Designing an antibody Fv against a Limnobacter glyoxalase family protein

The target, Limnobacter glyoxalase/bleomycin resistance protein/dioxygenase: MTEPIMKRPEIMCSYLNFDGNCEEAMAAYADALDGELECCMYFEGSDAENHVPDHWHGKVLHAQLKIGPWTLMACDAPPGMYTKPQGMHVQITVDNAADAEKIYAALSKGGTVTMKLERTFWAERFGMWVDRFGIPWMINFQGDVQ

The starting Fv, with each chain numbered sequentially: VH: QVQLKQSDAELVKPGASVKISCKASGYLFPNSSAHWVKQKPEQGLDWIGYIYSSGVLVKYNEKFKDKVTLTADKSSSTASMHLNSLTSEDSAVYFCKRTFFYLEYWGQGTTLTVSS VL: DILMTQSHKFMSTSVGDRVSITCKASQDIRKELAWYQQKPGRSPKVLIYSASKRATGVPDRFTGSGSGTDFTLTISNVQSEDLTDYFCQQSFSMSLTFGVGTKLELK

Backbone model:
Amino acid sequence: MTEPIMKRPEIMCSYLNFDGNCEEAMAAYADALDGELECCMYFEGSDAENHVPDHWHGKVLHAQLKIGPWTLMACDAPPGMYTKPQGMHVQITVDNAADAEKIYAALSKGGTVTMKLERTFWAERFGMWVDRFGIPWMINFQGDVQ
Amino acid sequence: QVQLKQSDAELVKPGASVKISCKASGYLFPNSSAHWVKQKPEQGLDWIGYIYSSGVLVKYNEKFKDKVTLTADKSSSTASMHLNSLTSEDSAVYFCKRTFFYLEYWGQGTTLTVSS
Amino acid sequence: DILMTQSHKFMSTSVGDRVSITCKASQDIRKELAWYQQKPGRSPKVLIYSASKRATGVPDRFTGSGSGTDFTLTISNVQSEDLTDYFCQQSFSMSLTFGVGTKLELK
Repeated sequence: MTEPIMKRPEIMCSYLNFDGNCEEAMAAYADALDGELECCMYFEGSDAENHVPDHWHGKVLHAQLKIGPWTLMACDAPPGMYTKPQGMHVQITVDNAADAEKIYAALSKGGTVTMKLERTFWAERFGMWVDRFGIPWMINFQGDVQ
Repeated sequence: QVQLKQSDAELVKPGASVKISCKASGYLFPNSSAHWVKQKPEQGLDWIGYIYSSGVLVKYNEKFKDKVTLTADKSSSTASMHLNSLTSEDSAVYFCKRTFFYLEYWGQGTTLTVSS
Repeated sequence: DILMTQSHKFMSTSVGDRVSITCKASQDIRKELAWYQQKPGRSPKVLIYSASKRATGVPDRFTGSGSGTDFTLTISNVQSEDLTDYFCQQSFSMSLTFGVGTKLELK
């Protein structure tokens, strides 16, 4: 008999923090990426209710987005705990230019483009942006580059 | 504990419109997507679309987008499907389904009969 | 749309037997497949999600396997209440699609 193999995590994904607009952001991501909101739970009525001010009770304690086999999770950080995400990107790889262009257009709208979607030495399409909710993204379509 | 109750069977004339409702009950019913599915005998299941219980997100199967309008009322925990311009091809059993993580709940189905 | 094909519309078996129902996707759907049971006049009931995970309350005799394009629902020690309809559903695309079903009948 072989040695037992360490069991891998069932899920590994990013957990995104927002400053009060989590539900709007996650709905926009679901629309742009052909996904589904699996849940959106609020601070109101949860065990965490008493740890946030009254005006935060309608904010998102936890939301979960499913995009095919992939998952993104998020919440509205309690007041005073939000930090704008830096030094990271949510990475998207697609297998065609049309999808790269469509996703880039949808998710960069109202945000800040940090690298315009175009050909690079490693990809037929590569782009980077910070979206209107503060999340940094990158998208890659490698294609047939040499 | 958690139950999805759909509105009663409908017998309607061609050209009419109908609303099929699906009400969730139970203490811990979460906000989630409500899916709608059409079942005709011998033809299997067709996914119609979904609506998130807050109404913030709606998606339709392309072949139903001109037939169906989905709405949701969070305060009453009710999702509704409106079918317009009914024909005999719309005669079917219609189901609502909701999921919360690994939990899945189905309504009992609503039979729609469109007869001339 | 992703086409889900169940090659056998009917399968005959006996109580106590082992039977396997197959489902094929027209493209790679990873493990984004569910199996449903539906009894006459009833709503569908999920048996398996994520290709191989049993839903709560589903007996151990139901097992799911496969990934990519080829999937199998296996029923060991078939019971009389298992003689009904089974179909698969993909959720890789939010344009959800279903197999037409396989009816399990008494031999």

All structures and outcomes here come from computer prediction, and none was measured in a lab.

What do H:N31I, H:L57Y and L:E32D do to the starting design? (H: and L: mark the antibody's heavy and light chains; target residues have no prefix.)

Prediction: The design ranks far worse, and no reliable complex emerges. H:Asn31 in CDR-H1 had hydrogen-bonded to Tyr42, H:Leu57 in CDR-H2 had grazed the target, and L:Glu32 in CDR-L1 had formed a salt bridge with Lys66. The shorter aspartate may not reach that lysine, but any of the three could be responsible.

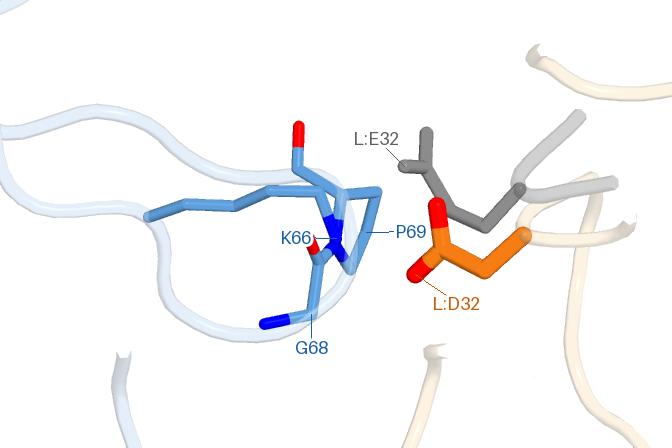
L:E32D near Lys66, Gly68 and Pro69, with the old side chain gray, the new one orange and target residues blue. Here and below, any dashes link polar atoms that lie close in one sampled model; the description keeps to bonds found in a majority of the models.

How do H:H35K and L:E32H fare in the starting design?

Prediction: This is expected to be a much weaker binder, with its placement unresolved. H:His35 had hydrogen-bonded to Glu36, and lysine may fit poorly there despite its complementary charge. Histidine at L:32 removes the negative charge facing Lys66.

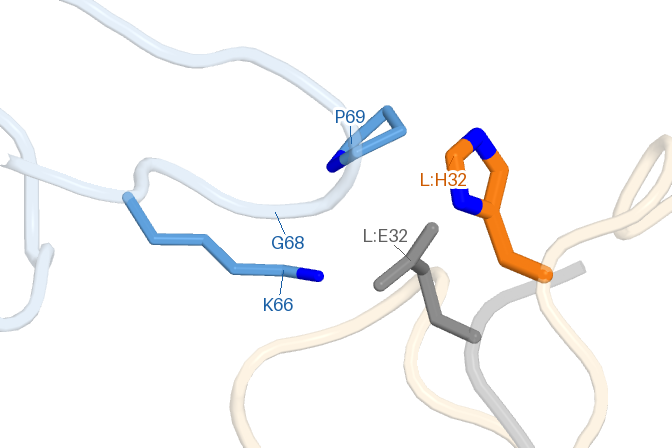
L:E32H near Lys66, Gly68 and Pro69.

What happens with L:R30F and L:M94F?

Prediction: The pair ranks far better and becomes the current lead. In CDR-L1, L:Phe30 keeps arginine's contact with Pro69 and adds Trp70. In CDR-L3, L:Phe94 lies against Asp34, Gly35 and Glu36 as methionine did, and its backbone gains a hydrogen bond to Asp34. Flat rings plausibly suit proline and the exposed backbone around glycine, though neither substitution can be credited alone.

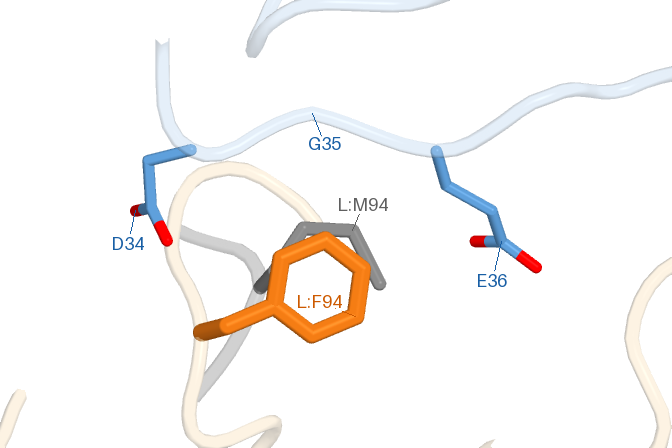
L:M94F beside Asp34, Gly35 and Glu36.

How does the current lead respond to H:H35Y and H:Y50H?

Prediction: It ranks far worse, and the model cannot settle on a binding position. H:His35 had bonded to Glu36, while H:Tyr50 in CDR-H2 had rested on Glu36 and bonded to the Gly35 backbone. Both new rings can form hydrogen bonds, but their different reach may upset this arrangement.

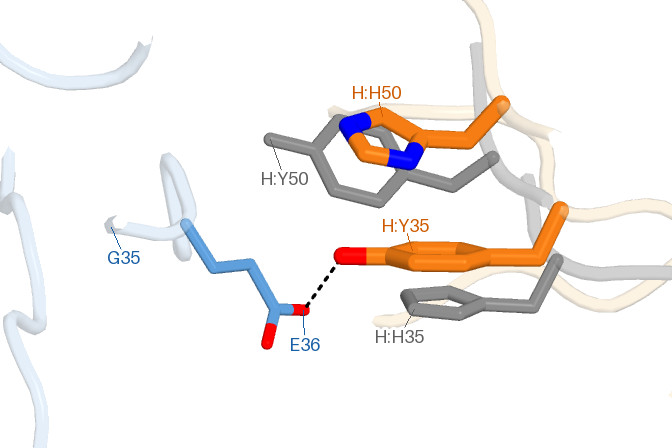
H:H35Y and H:Y50H near Gly35 and Glu36.

What about H:Y52T and H:V56I, both in CDR-H2?

Prediction: The result is expected to be a stronger binder and takes over as the current lead. H:Tyr52 had touched Leu37 and Cys40 and bonded to the Cys40 backbone, whereas threonine makes no consistent contact. H:Ile56 extends valine's contact with Ala27 to Glu23 and Glu24 on the same helix. That wider coverage may outweigh the lost ring, or removing the ring may let the loop settle.

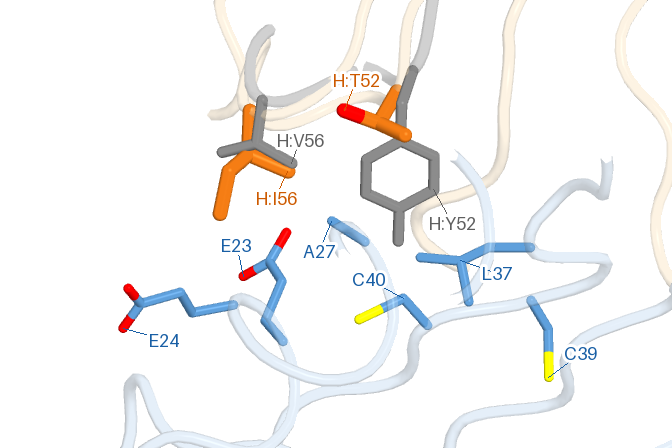
H:V56I and H:Y52T with Glu23, Glu24, Ala27, Leu37, Cys39 and Cys40.

What follows from H:S32E, H:S33L and H:F100I?

Prediction: The design ranks far worse and yields no trustworthy pose. H:Ser32 had no stable contact, H:Ser33 sat against Glu36, and H:Phe100 in CDR-H3 covered Cys39 and Met41. Leucine may crowd that target strand, isoleucine offers less surface than a ring, and glutamate brings negative charge toward an acidic region.

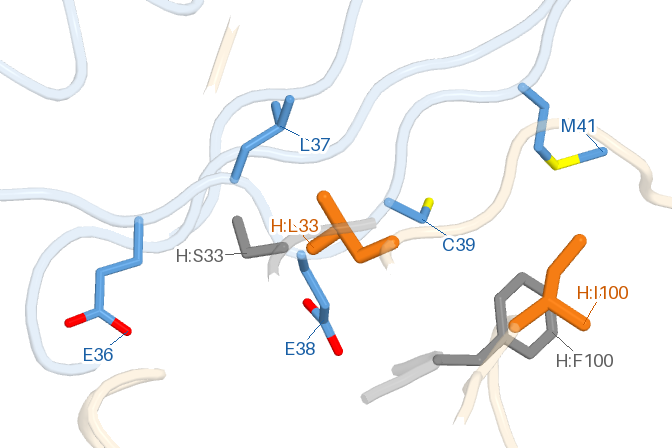
H:S33L and H:F100I along the strand from Glu36 to Met41.

How do L:F92S and L:F94T in CDR-L3 compare with the current lead?

Prediction: A much weaker binder is expected. L:Phe92 had covered Gly68 and Pro69, but serine only brushes Gly68. L:Thr94 still touches Gly35 and Glu36 and bonds to Asp34, yet no longer packs against it. Small polar groups apparently cannot replace the surface these two rings supply together.

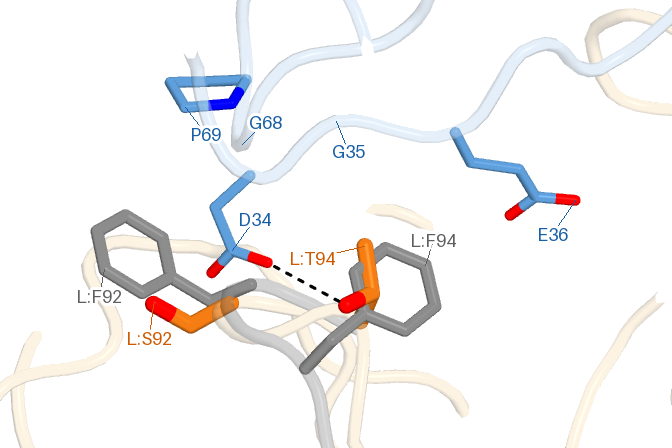
L:F94T and L:F92S with Asp34, Gly35, Glu36, Gly68 and Pro69.

Where do H:S54V and H:T99D leave the design?

Prediction: It ranks far worse. H:Ser54 in CDR-H2 had hydrogen-bonded to Glu23, which valine's side chain cannot do. In CDR-H3, H:Thr99 had only skimmed Glu38, and aspartate puts a negative charge near Glu36. Either the lost bond or repulsion could explain the drop.

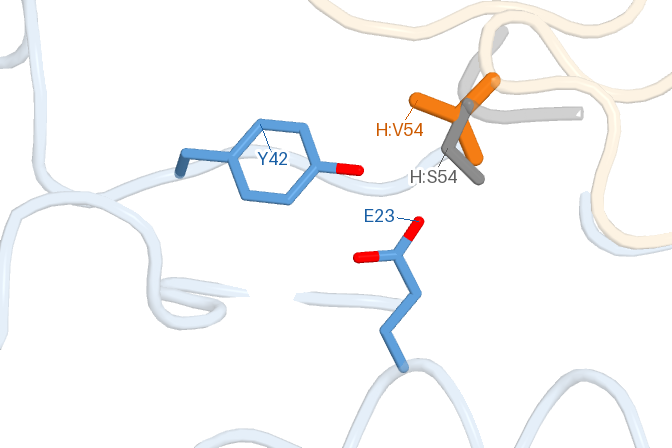
H:S54V near Glu23 and Tyr42.

What is the effect of H:N31M, H:S33R and L:F30I?

Prediction: This trio ranks far worse, leaving the docking uncertain. H:Asn31 had nestled against Cys40 and Tyr42, with a backbone hydrogen bond to Cys40, and L:Phe30 had rested on Pro69. Arginine might seem a match for Glu36, but like leucine it may be too large for H:33. The three effects cannot be separated.

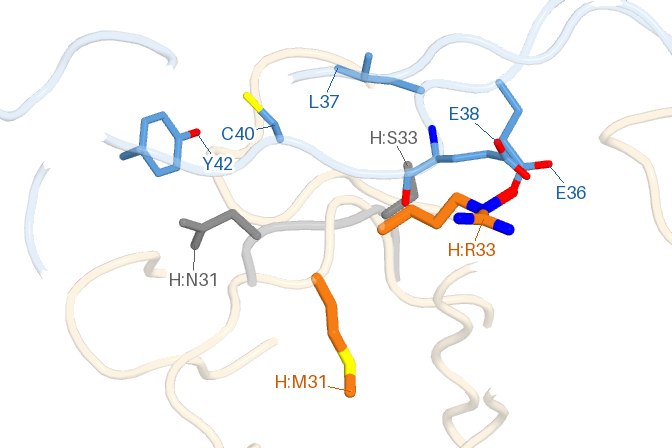
H:S33R and H:N31M with Glu36, Leu37, Glu38, Cys40 and Tyr42.

How do H:N31I, H:K59Q and L:F92W fare?

Prediction: They are expected to make a far weaker binder. H:Ile31 loses asparagine's hold on Cys40 and Tyr42. Neutral H:Gln59 gives up the salt bridge from CDR-H2 to Asp34, and L:Trp92 keeps Pro69 but loses Gly68. L:Ser93 also loses a bond to Asp34, so the damage may be spread across several sites.

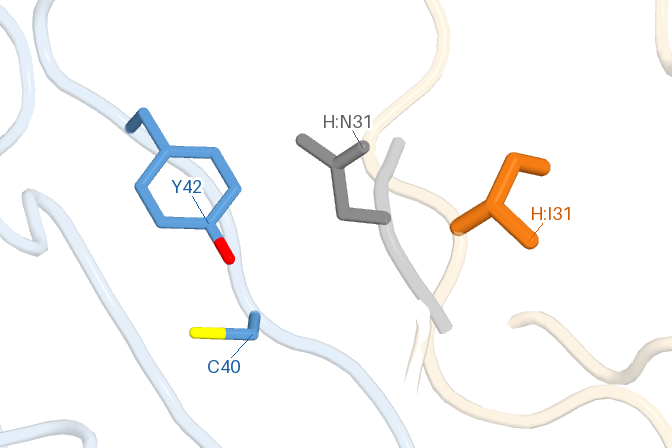
H:N31I near Cys40 and Tyr42.

What happens when H:T99D is paired with L:F94Y?

Prediction: The design ranks about the same, so the current lead stays. L:Tyr94 preserves phenylalanine's contacts and adds a hydrogen bond to Glu36, while H:Asp99 again sits near that glutamate. The effects may cancel, or both may be small. This points to H:S54V as the likelier cause of the earlier drop with H:T99D.

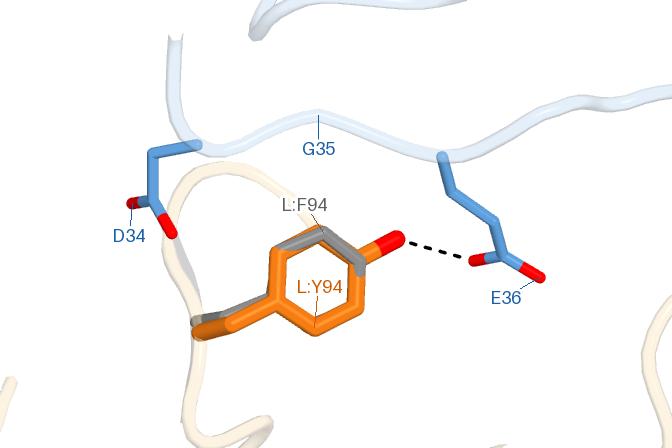
L:F94Y beside Asp34, Gly35 and Glu36.

What do H:L57N and L:K53Y do?

Prediction: The pair ranks worse. H:Asn57 trades leucine's packing on Asp31 for a hydrogen bond, while L:Tyr53 in CDR-L2 gives up lysine's salt bridge with Glu10. Elsewhere, H:Phe101 leaves Gln64 and L:Phe94 loses its backbone bond to Asp34. The new polar contact seems insufficient to offset these losses.

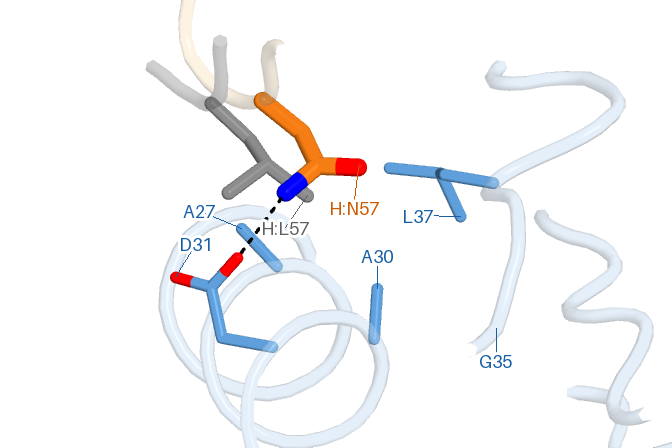
H:L57N among Ala27, Ala30, Asp31, Gly35 and Leu37.

What comes of H:P30M, H:L57V and L:L96Y?

Prediction: This design ranks better and becomes the current lead. H:Val57 shifts from Asp31 to Ala27 and Leu37, a natural match for a nonpolar side chain. In CDR-L3, L:Tyr96 bonds to Glu36, where leucine had no lasting contact. H:Met30 loses proline's contact with Met41, but nearby H:Tyr27 now reaches Met41, Gly45 and the Tyr42 backbone, perhaps because CDR-H1 rearranges. Some contacts are lost, including H:Phe100 on Cys39, and the gain belongs to the three substitutions jointly.

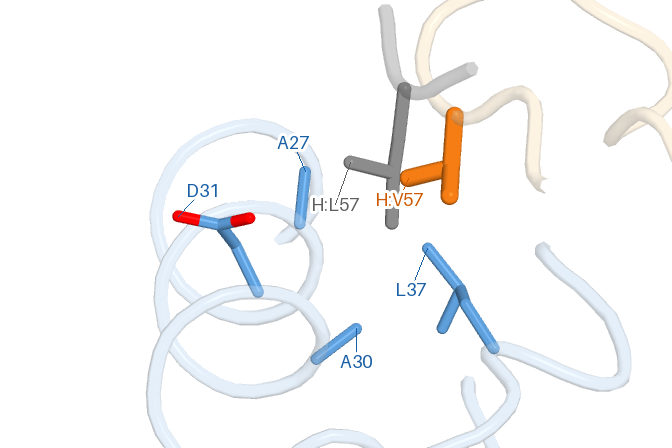
H:L57V among Ala27, Ala30, Asp31 and Leu37.

How does the current lead respond to H:Y50F and H:S54G?

Prediction: It is expected to become a much weaker binder. Each substitution removes a hydroxyl. H:Phe50 still rests on Glu36 but loses the bond tyrosine had been making to the Leu37 backbone. H:Gly54, like valine before it, loses the bond to Glu23. One or both hydrogen bonds probably matter.

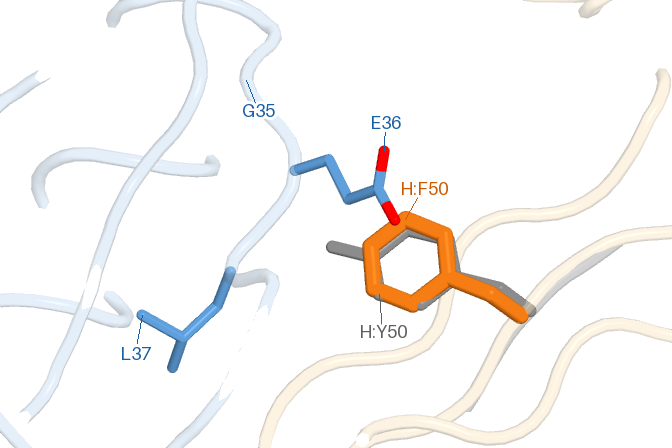
H:Y50F near Gly35, Glu36 and Leu37.

What about H:S33H together with L:F94K?

Prediction: The design ranks far worse, with no dependable model of the complex. In the current lead, H:Ser33 bonds to the backbone of Leu37 and Glu38, a close approach that histidine may obstruct. Lysine at L:94 complements nearby acids in charge but lacks the ring that covered Asp34, Gly35 and Glu36.

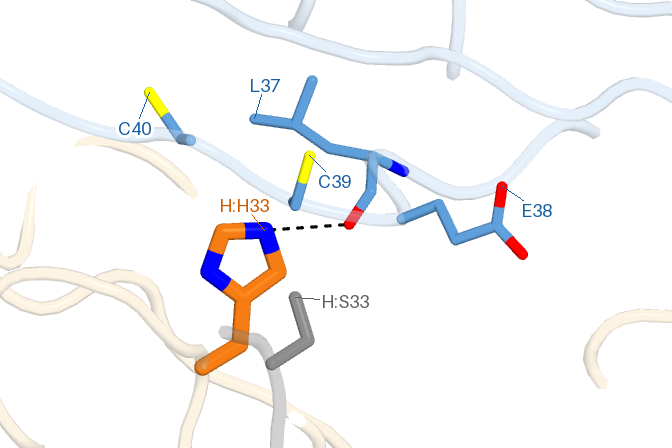
H:S33H beside Leu37, Glu38, Cys39 and Cys40.

The best design overall carries L:R30F, L:M94F, H:Y52T, H:V56I, H:P30M, H:L57V and L:L96Y. It ranks far better than the start, and its interface is predicted with confidence.

Its sequence: VH: QVQLKQSDAELVKPGASVKISCKASGYLFMNSSAHWVKQKPEQGLDWIGYITSSGIVVKYNEKFKDKVTLTADKSSSTASMHLNSLTSEDSAVYFCKRTFFYLEYWGQGTTLTVSS VL: DILMTQSHKFMSTSVGDRVSITCKASQDIFKELAWYQQKPGRSPKVLIYSASKRATGVPDRFTGSGSGTDFTLTISNVQSEDLTDYFCQQSFSFSYTFGVGTKLELK

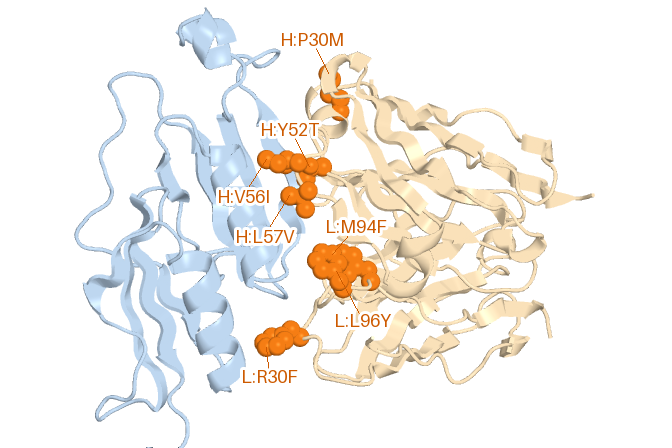
The final complex, with the target pale blue, the binder pale orange and side chains that differ from the start as orange spheres.

What does this target want from a binder? Along the strand from Glu36 to Tyr42, the predictions favor hydrogen bonding: small H:Ser33, H:Asn31 and H:Tyr50 meet its backbone, while H:His35 and L:Tyr96 meet the Glu36 side chain. On the neighboring helix, they favor a hydroxyl at H:54 for Glu23 and branched nonpolar residues at H:56 and H:57 over Ala27.

The favored designs also place aromatic rings at L:30 and L:92 against Pro69, at L:94 over the Gly35 loop, and at H:27 and H:100 against Met41. They retain three salt bridges: H:Lys59 to Asp34, L:Lys53 to Glu10 and L:Glu32 to Lys66.

The predictions argue against enlarging H:33, stripping the hydroxyls at H:50 and H:54, replacing the CDR-L3 rings with small or charged residues, and disturbing those salt bridges. Because every trial combined substitutions, these preferences are inferred from patterns and remain less certain for any single position.